# Antibody Fv design against a Spirosomataceae ACT domain-containing protein

Target, an ACT domain-containing protein from Spirosomataceae: MYEQPQPDLPTLPSWQTVFQITGFDRLNFVGDVTNAIPQDEHCRILNLSFEADGVRAFGHLTVQTNDQQHFLLITRRLQSVKGLVSITQIN

Starting Fv, with each chain numbered sequentially: VH: QVQLQQSGPELVRPGVSVKISCKGSGYDFNKALIHWVKQSHAKSLEWIGVFNVKNGVTNYNQKFKGRATMTVDKSSSTAYMELARLTSEDSAIYYCARDPVEKSPGEDTFYWGQGTSVTVSS VL: DIVLTQSPASLAVSLGQRATISCRASESLSGKSLNFVNWFQQKPGQPPKLLISAASNLASGVPARFIGSGSGTDFSLNIHPVEEDDTAMYFCQQDAGLLLTFGGGTKLEIK

Computed backbone of the complex, before any changes:
């Protein structure tokens, strides 16, 4: 039985970042992009949308993290994907 | 072209602080990650931390947390690292390095400054 | 902390021959298809310069005679043929974890 109101707890910081990504159209390029994102309680892929035209792959990746250190890790890892041409943070 | 120009050599006494500057040009400073790295006289490299200029987020090596403070001045495109309570073990060359949040086609993204020598003498 | 152990600590190689530098990690630096290892060159009196990212991706402007390879805990940098301008310290560095760490360095001299 609650006898008194529960205090409001601070919400953990949550960062949502949208990356526009261009790379060479190669086997596993999109897979390698997703593999740069840790799959754990700190990081979540919210949206992934990529197209390819036989030369280039283009798309958007939206990532949510619950701490900024994982955001920094993701940015370093994404830059290491083979065949990457450009990354732009839209937001 | 990307350039990182660091402040000049420092000769200081134990127990004081030093603040090293790192002025960037040739890239969008607001989209940079600025790393700080210590190189001791034994040539070993230690990462001090990283500052995300766009959103102000930092990550420090625990060894330096509480003594190292990273800041930026966006208007002058300059990053700073202040190291407090210096001892002789802090005598080293300190580098800043730029690592972009974004990448442009054909651009090499990881550049180091020339280094700042800090000598702590009694 | 992820410890990177480089070997040898120094080597001398004849002009035109092969230099091989090893980097061994205390835990895996691989995530499925990615390897989170970088190689840096530091010539005397200069700051470090990126040579190789993601274990095998050649940085812009770096000659193709620099070849990075490996996976898991074992990585290497091969230089073939070595040239006089290759006299430098070489460092591996990992960005698999939140704390970035470097190998202890390898000094390369050309005989």
């Amino acid at each position: 039985m609650y006898e008194q109101p529960q205090p409001d707890l601070p919400t953990l910081p949550s960062w949502q970042t949208v990356f526009q990504i261009t790379g060479f159209d190669r086997l596993n390029f999109v897979g390698d992009v997703t593999n740069a994102i840790p799959q754990d309680e700190h990081c979540r892929i919210l949206n992934l949308s990529f197209e390819a035209d036989g030369v280039r792959a283009f798309g958007h990746l939206t990532v949510q993290t619950n701490d900024q250190q994982h955001f920094l890790l993701i940015t370093r890892r994404l830059q290491s994907v083979k065949g990457l041409v450009s990354i732009t943070q839209i937001n | 072209q990307v350039q990182l120009q660091q402040s000049g050599p420092e000769l200081v006494r134990p127990g004081v602080s030093v603040k090293i500057s790192c002025k960037g040009s040739g890239y969008d400073f607001n989209k940079a990650l600025i790393h700080w790295v210590k190189q001791s006289h034994a040539k070993s490299l230690e990462w001090i931390g990283v500052f995300n200029v766009k959103n102000g987020v930092t990550n420090y090596n625990q060894k330096f947390k509480g003594r190292a403070t990273m800041t930026v001045d966006k208007s002058s495109s300059t990053a700073y690292m202040e190291l407090a309570r210096l001892t002789s073990e802090d005598s080293a060359i300190y580098y800043c390095a730029r690592d972009p949040v974004e990448k442009s086609p054909g651009e090499d993204t990881f550049y180091w400054g020339q280094g700042t020598s800090v000598t702590v003498s009694s | 902390d992820i410890v990177l152990t480089q070997s040898p600590a120094s080597l001398a190689v004849s002009l035109g021959q092969r230099a091989t530098i090893s980097c061994r990690a205390s835990e895996s630096l691989s995530g499925k298809s990615l390897n989170f290892v970088n190689w840096f060159q530091q010539k005397p009196g200069q700051p470090p310069k990126l040579l190789i990212s993601a274990a095998s991706n050649l940085a812009s402007g770096v000659p193709a005679r620099f070849i990075g390879s490996g996976s898991g805990t074992d990585f290497s940098l091969n230089i073939h043929p070595v040239e006089e301008d290759d006299t430098a310290m070489y460092f591996c560095q990992q960005d698999a974890g939140l704390l970035l760490t470097f190998g202890g360095g390898t000094k390369l001299e050309i005989k």

All structures and outcomes here are computed predictions, and none has been measured experimentally.

## Trial 1: heavy N52T + E102D + P105T

Heavy Asn52 touches target Leu72, and heavy Pro105 meets target Val85 and Ser86. Heavy Glu102 lies along target Ile87 and Thr88 and hydrogen-bonds to the Gln89 backbone. Predicted affinity falls, and no reliable complex emerges. The shorter aspartate may fail to reach the target strand, though any of the swaps could be responsible.

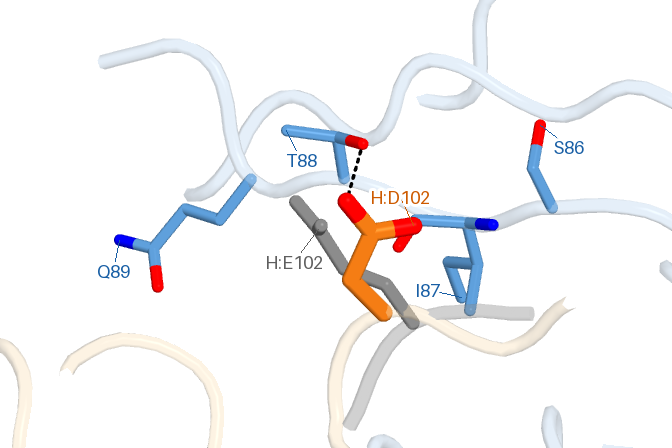
Heavy E102D near target Ile87, Thr88 and Gln89, with the old side chain gray, the new one orange and target residues blue. Dashes in these pictures mark polar contacts in a single prediction; the text counts only contacts that most of the models share.

## Trial 2: heavy P100T + V101L

In CDR-H3, the Pro100 backbone hydrogen-bonds to target Gln79, while Val101 only grazes target Thr75, Gln79, Ile87 and Gln89. The variant scores level with the incumbent, which stays. Thr100 keeps the bond and Leu101 reaches target Phe71 and Thr75, but light Asn57 loses its contacts, possibly cancelling any gain.

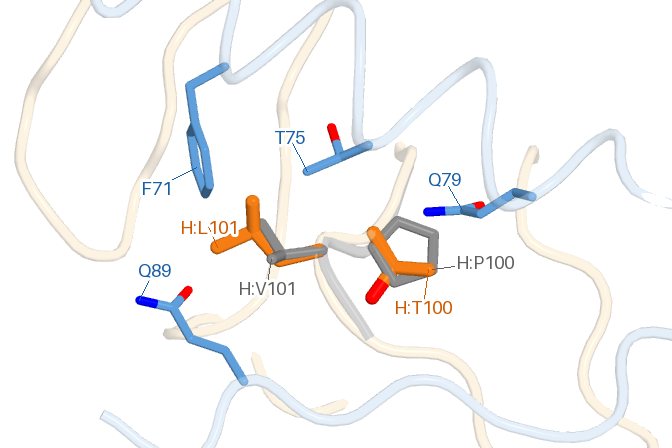
Heavy P100T + V101L with target Phe71, Thr75, Gln79 and Gln89.

## Trial 3: light L34V

Light Leu34, in CDR-L1, rests against target helix residues Asp32, Asn35 and Ala36. The variant is less likely to bind, by the model, and its placement is uncertain. With the loop otherwise unchanged, valine may be too short to maintain that packing.

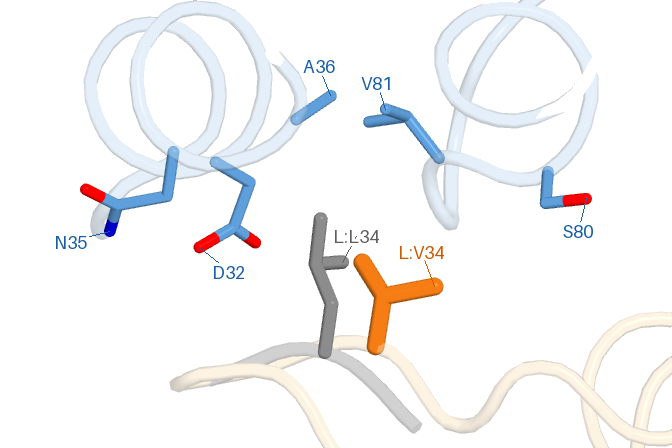
Light L34V with target Asp32, Asn35 and Ala36.

## Trial 4: heavy N55L + light N57R

Heavy Asn55 hydrogen-bonds to target Gln68. Light Asn57 bonds to the target Ser80 backbone and contacts Lys82. The pair underperforms in silico and yields no trustworthy complex. Leucine's side chain cannot hydrogen-bond, and arginine brings positive charge near a lysine, so either could contribute.

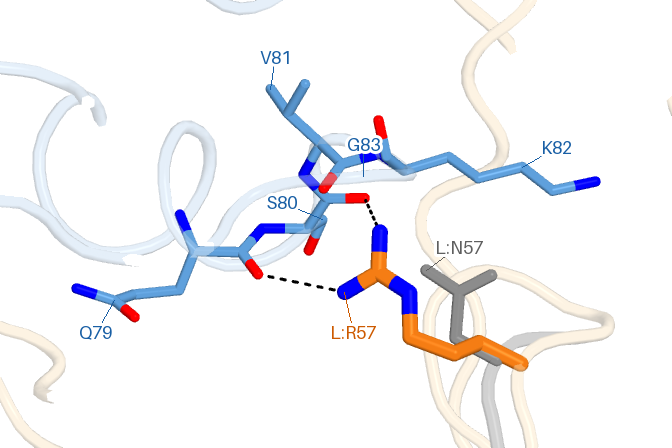
Light N57R with target Ser80, Val81 and Lys82.

## Trial 5: light G31S + L34Y

Light Gly31 brushes target Asn35, and light Leu34 contacts target Asp32, Asn35 and Ala36. This variant scores below the incumbent, with no dependable binding mode. Tyrosine may crowd the helix, but its effect is not separated from the serine's.

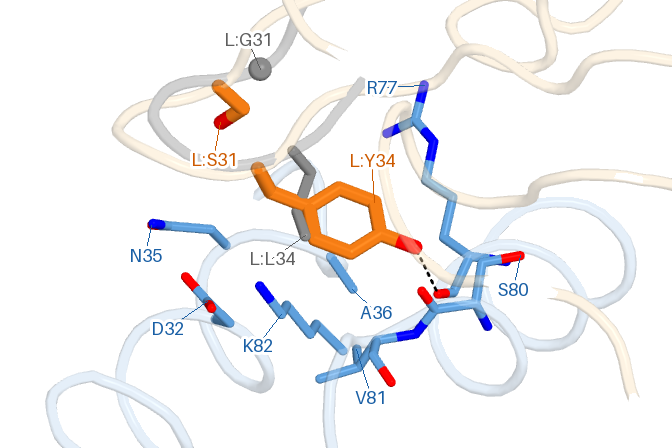
Light G31S + L34Y with target Asp32, Asn35, Ala36 and Ser80.

## Trial 6: heavy P100L + E102S + light A96L

Heavy Pro100 and light Ala96 hydrogen-bond through their backbones to target Gln79 and Arg77, respectively. Heavy Glu102 spans target Ile87 to Gln89. Predicted affinity drops, and the model cannot place the Fv with confidence. Both shorter replacements for Glu102 accompany losses, hinting that reach matters, although neither is tested alone.

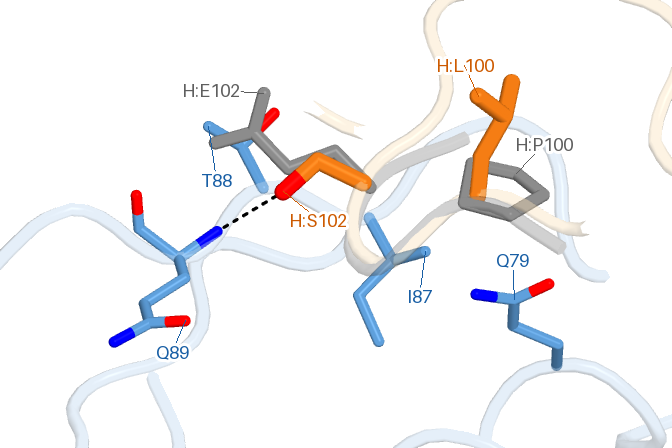
Heavy P100L + E102S with target Gln79, Ile87, Thr88 and Gln89.

## Trial 7: heavy K54L + V101H + light L98S

Heavy Lys54 and Val101 make only glancing contacts, both including target Gln89. Light Leu98 nestles against target Gln69, His70 and Leu73. By the model, binding becomes less likely, and the docking is unresolved. Losing the leucine's hydrophobic surface is a plausible cause, though the heavy swaps may contribute.

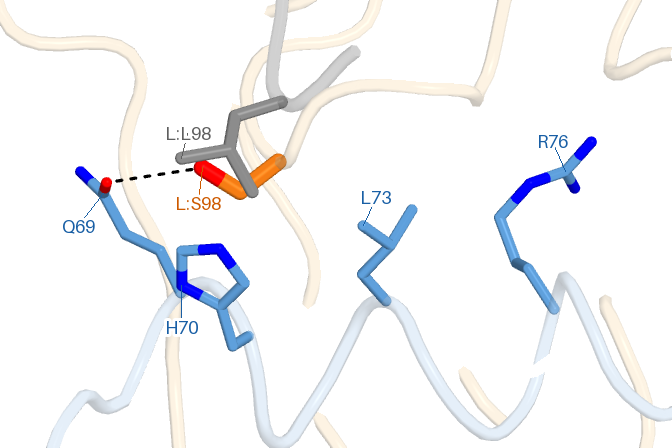
Light L98S with target Gln69, His70 and Leu73.

## Trial 8: light N57R

Light Asn57, beside target Ser80 and Lys82, now changes alone. Predicted affinity is about unchanged, so the starting design remains the incumbent. Arg57 trades the old contacts for hydrogen bonds to the target backbone at Gln79 and Val81. This tolerance points to heavy N55L, alone or in combination, as the problem in trial 4.

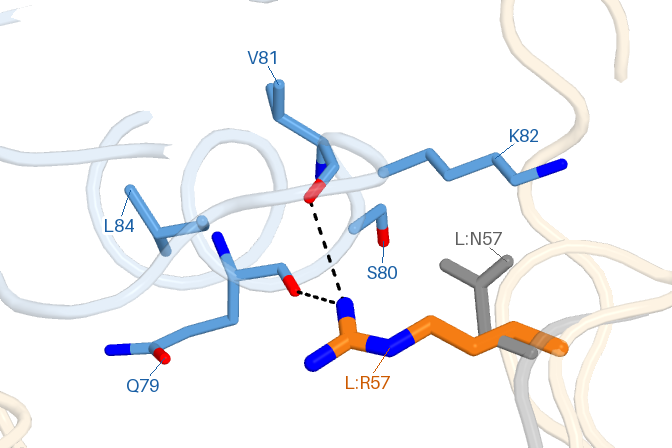
Light N57R with target Gln79, Ser80, Val81 and Lys82.

## Trial 9: heavy V57F + light F36Y + N57D

Heavy Val57 contacts target Trp15 and Gln68, light Phe36 leans on target Arg77, and light Asn57 meets target Ser80 and Lys82. The variant scores far above the incumbent and replaces it.

Heavy Phe57 keeps the valine's partners and adds target Phe71 and Leu72, while the neighboring heavy Thr58 backbone bonds to target Gln68. Light Tyr36 adds target Ser80, and light Asp57 forms a salt bridge with target Lys82. Fuller hydrophobic coverage and complementary charge are likely reasons, but no swap is isolated here.

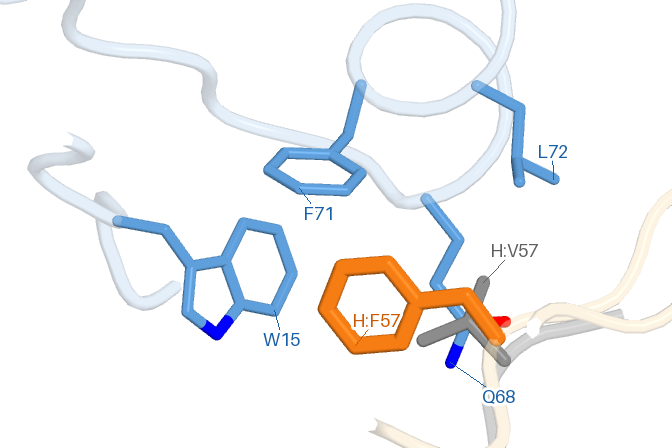
Heavy V57F with target Trp15, Gln68, Phe71 and Leu72.

## Trial 10: light Y36F

This swap removes the hydroxyl from light Tyr36, which sits against target Arg77 and Ser80. Predicted affinity rises, and the reversion is carried forward.

Phe36 retains both contacts, so the ring appears sufficient. Heavy Asp99 and Phe110 engage target Arg76, while a few polar contacts, including the Lys82 salt bridge, drop out of this model. The previous gain therefore probably comes from heavy V57F, light N57D or both.

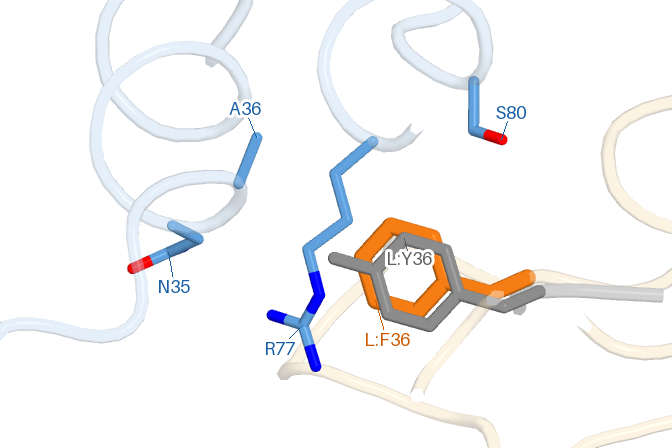
Light Y36F with target Arg77 and Ser80.

## Trial 11: light G31S + L34V

Light Gly31 skims target Asn35, while light Leu34 now touches target Asp32, Asn35, Ala36 and Val81. The pair outperforms the incumbent in silico, and both swaps are kept.

Ser31 lies against target Asn35 and hydrogen-bonds to its backbone. Val34 meets target Asp32 and Ser80, and light Phe36 gains target Ala36. Serine and phenylalanine may cover what the smaller valine gives up. Both swaps appear in earlier losses, so the pairing or the changes adopted since then seem to matter.

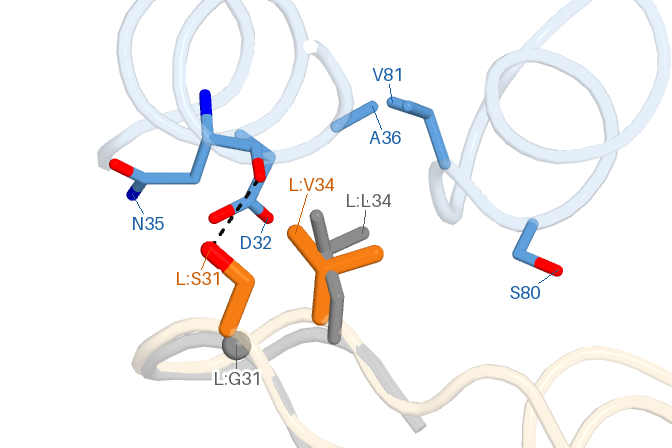
Light G31S + L34V with target Asp32, Asn35, Ala36 and Ser80.

## Trial 12: light A54V

Light Ala54, in CDR-L2, sits against target Ser80 and Lys82. Predicted affinity falls sharply. Val54 retains only Ser80, and heavy Lys103 and Thr109 lose touch with target Leu84 and Gln79, respectively. The branched side chain probably overfills a tight space and shifts the neighboring interface.

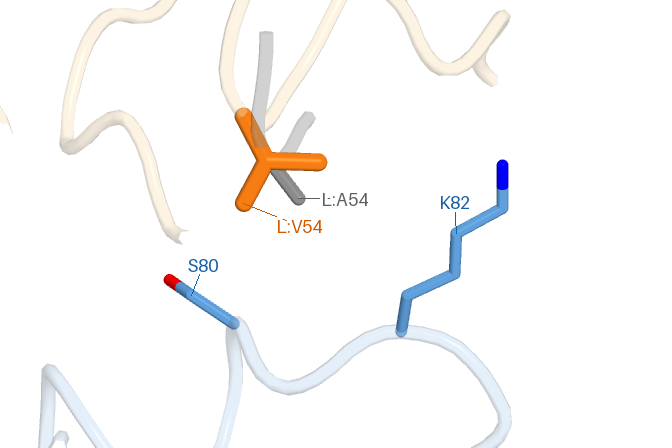
Light A54V with target Ser80 and Lys82.

## Trial 13: heavy V101L + light K32S

Heavy Val101 now rests on target Thr75, and light Lys32 on target Asn35. The model rates this variant less likely to bind. Ser32 still contacts Asn35, but Leu101 only skims Thr75 and its surroundings. Looser packing may contribute, yet V101L is part of a neutral pair in trial 2, so the cause remains unclear.

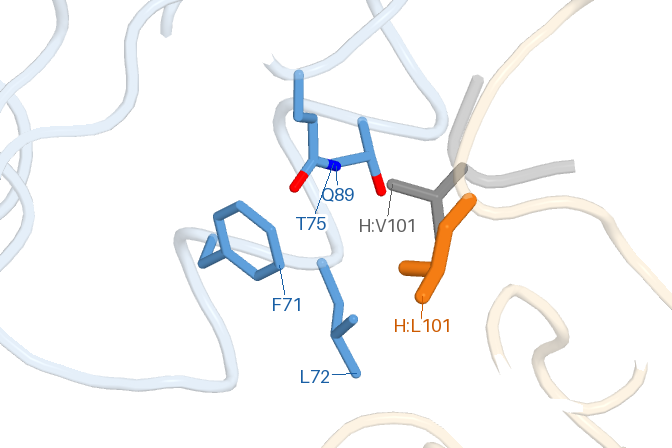
Heavy V101L with target Phe71, Leu72, Thr75 and Gln89.

## Trial 14: heavy P100T

Heavy Pro100 still makes its backbone hydrogen bond to target Gln79. The swap scores on a par with the incumbent and is not adopted. Thr100 keeps only faint contact with Gln79. Heavy Phe57 loses target Trp15 and Phe71 but, along with heavy Asn59, makes new contact with target Gln69, so the shifts may balance out.

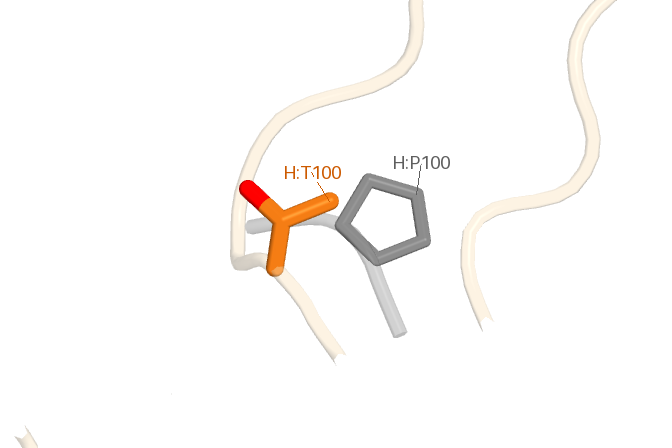
Heavy P100T, with no target residue close enough to be drawn.

## Trial 15: light S33R

Light Ser33 hydrogen-bonds to target Asp32. Predicted affinity holds steady, and the incumbent stays. Arg33 forms a salt bridge with Asp32 and hydrogen-bonds to target Asn28. The cost of desolvating and ordering a long, charged side chain may offset these additions.

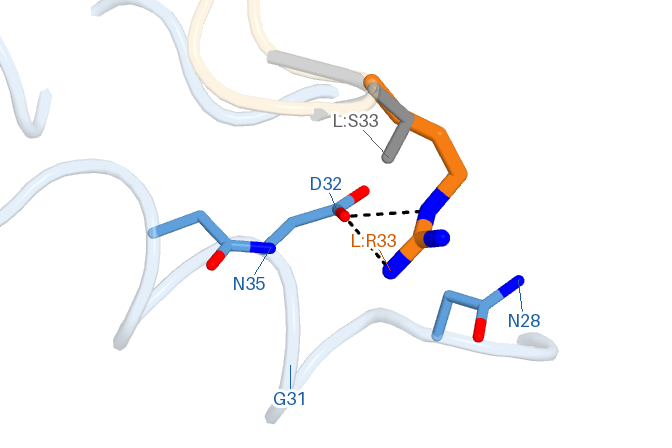
Light S33R with target Asn28 and Asp32.

## Trial 16: heavy N52I + light D57R

Heavy Asn52 lightly touches target Phe71 and Leu72, and light Asp57 is salt-bridged to target Lys82. The pair scores far below the incumbent, leaving no credible complex. Charge reversal removes the ion pair, a plausible cost even though arginine can stand in for asparagine in trial 8. Isoleucine might also crowd heavy Phe57, and the two effects cannot be separated.

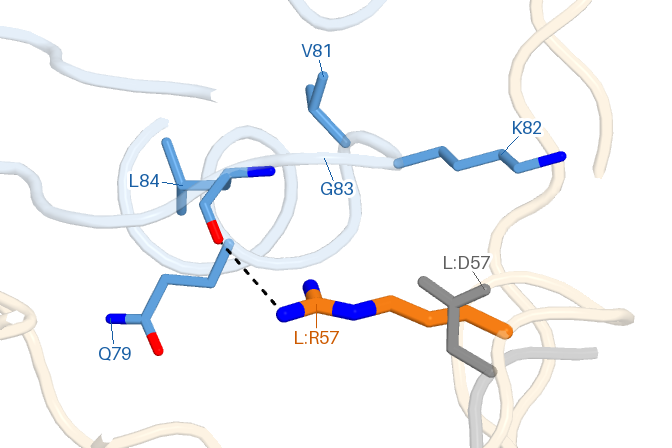
Light D57R with target Val81, Lys82 and Gly83.

## The best design

The best design comes from trial 11 and carries heavy V57F and light G31S + L34V + N57D. It scores far above the start, with a confidently predicted interface.

Final sequence: VH: QVQLQQSGPELVRPGVSVKISCKGSGYDFNKALIHWVKQSHAKSLEWIGVFNVKNGFTNYNQKFKGRATMTVDKSSSTAYMELARLTSEDSAIYYCARDPVEKSPGEDTFYWGQGTSVTVSS VL: DIVLTQSPASLAVSLGQRATISCRASESLSSKSVNFVNWFQQKPGQPPKLLISAASDLASGVPARFIGSGSGTDFSLNIHPVEEDDTAMYFCQQDAGLLLTFGGGTKLEIK

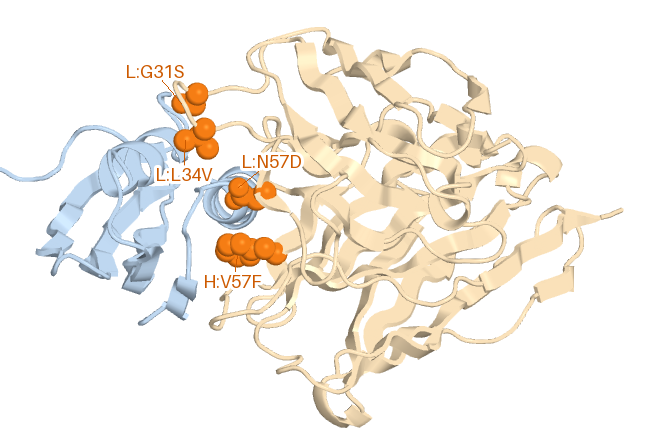
The final complex, with the target pale blue, the binder pale orange and side chains that differ from the start as orange spheres.

## What this target wants

The predictions favor an aromatic ring at heavy 57, covering target Trp15, Phe71 and Leu72, together with aspartate at light 57 facing target Lys82. Along the target's Asp32 to Ala36 stretch, they favor light Ser31 paired with Val34. Light 36 does better with phenylalanine than tyrosine, and light 54 with a small alanine.

Several unchanged residues also carry the modelled interface. Heavy Glu102, Lys103 and Pro105 line the target strand from Val85 to Gln89. Light Asp95 pairs with target Arg76, and hydrophobic light Leu98 covers target His70 and Leu73.

The clearest swap to avoid is valine at light 54, followed by light L34V alone in the starting design. Combined swaps also argue, less directly, against replacing heavy Asn52 or Asn55, shortening heavy Glu102 or light Leu98, placing tyrosine at light 34 and reversing the charge of light Asp57.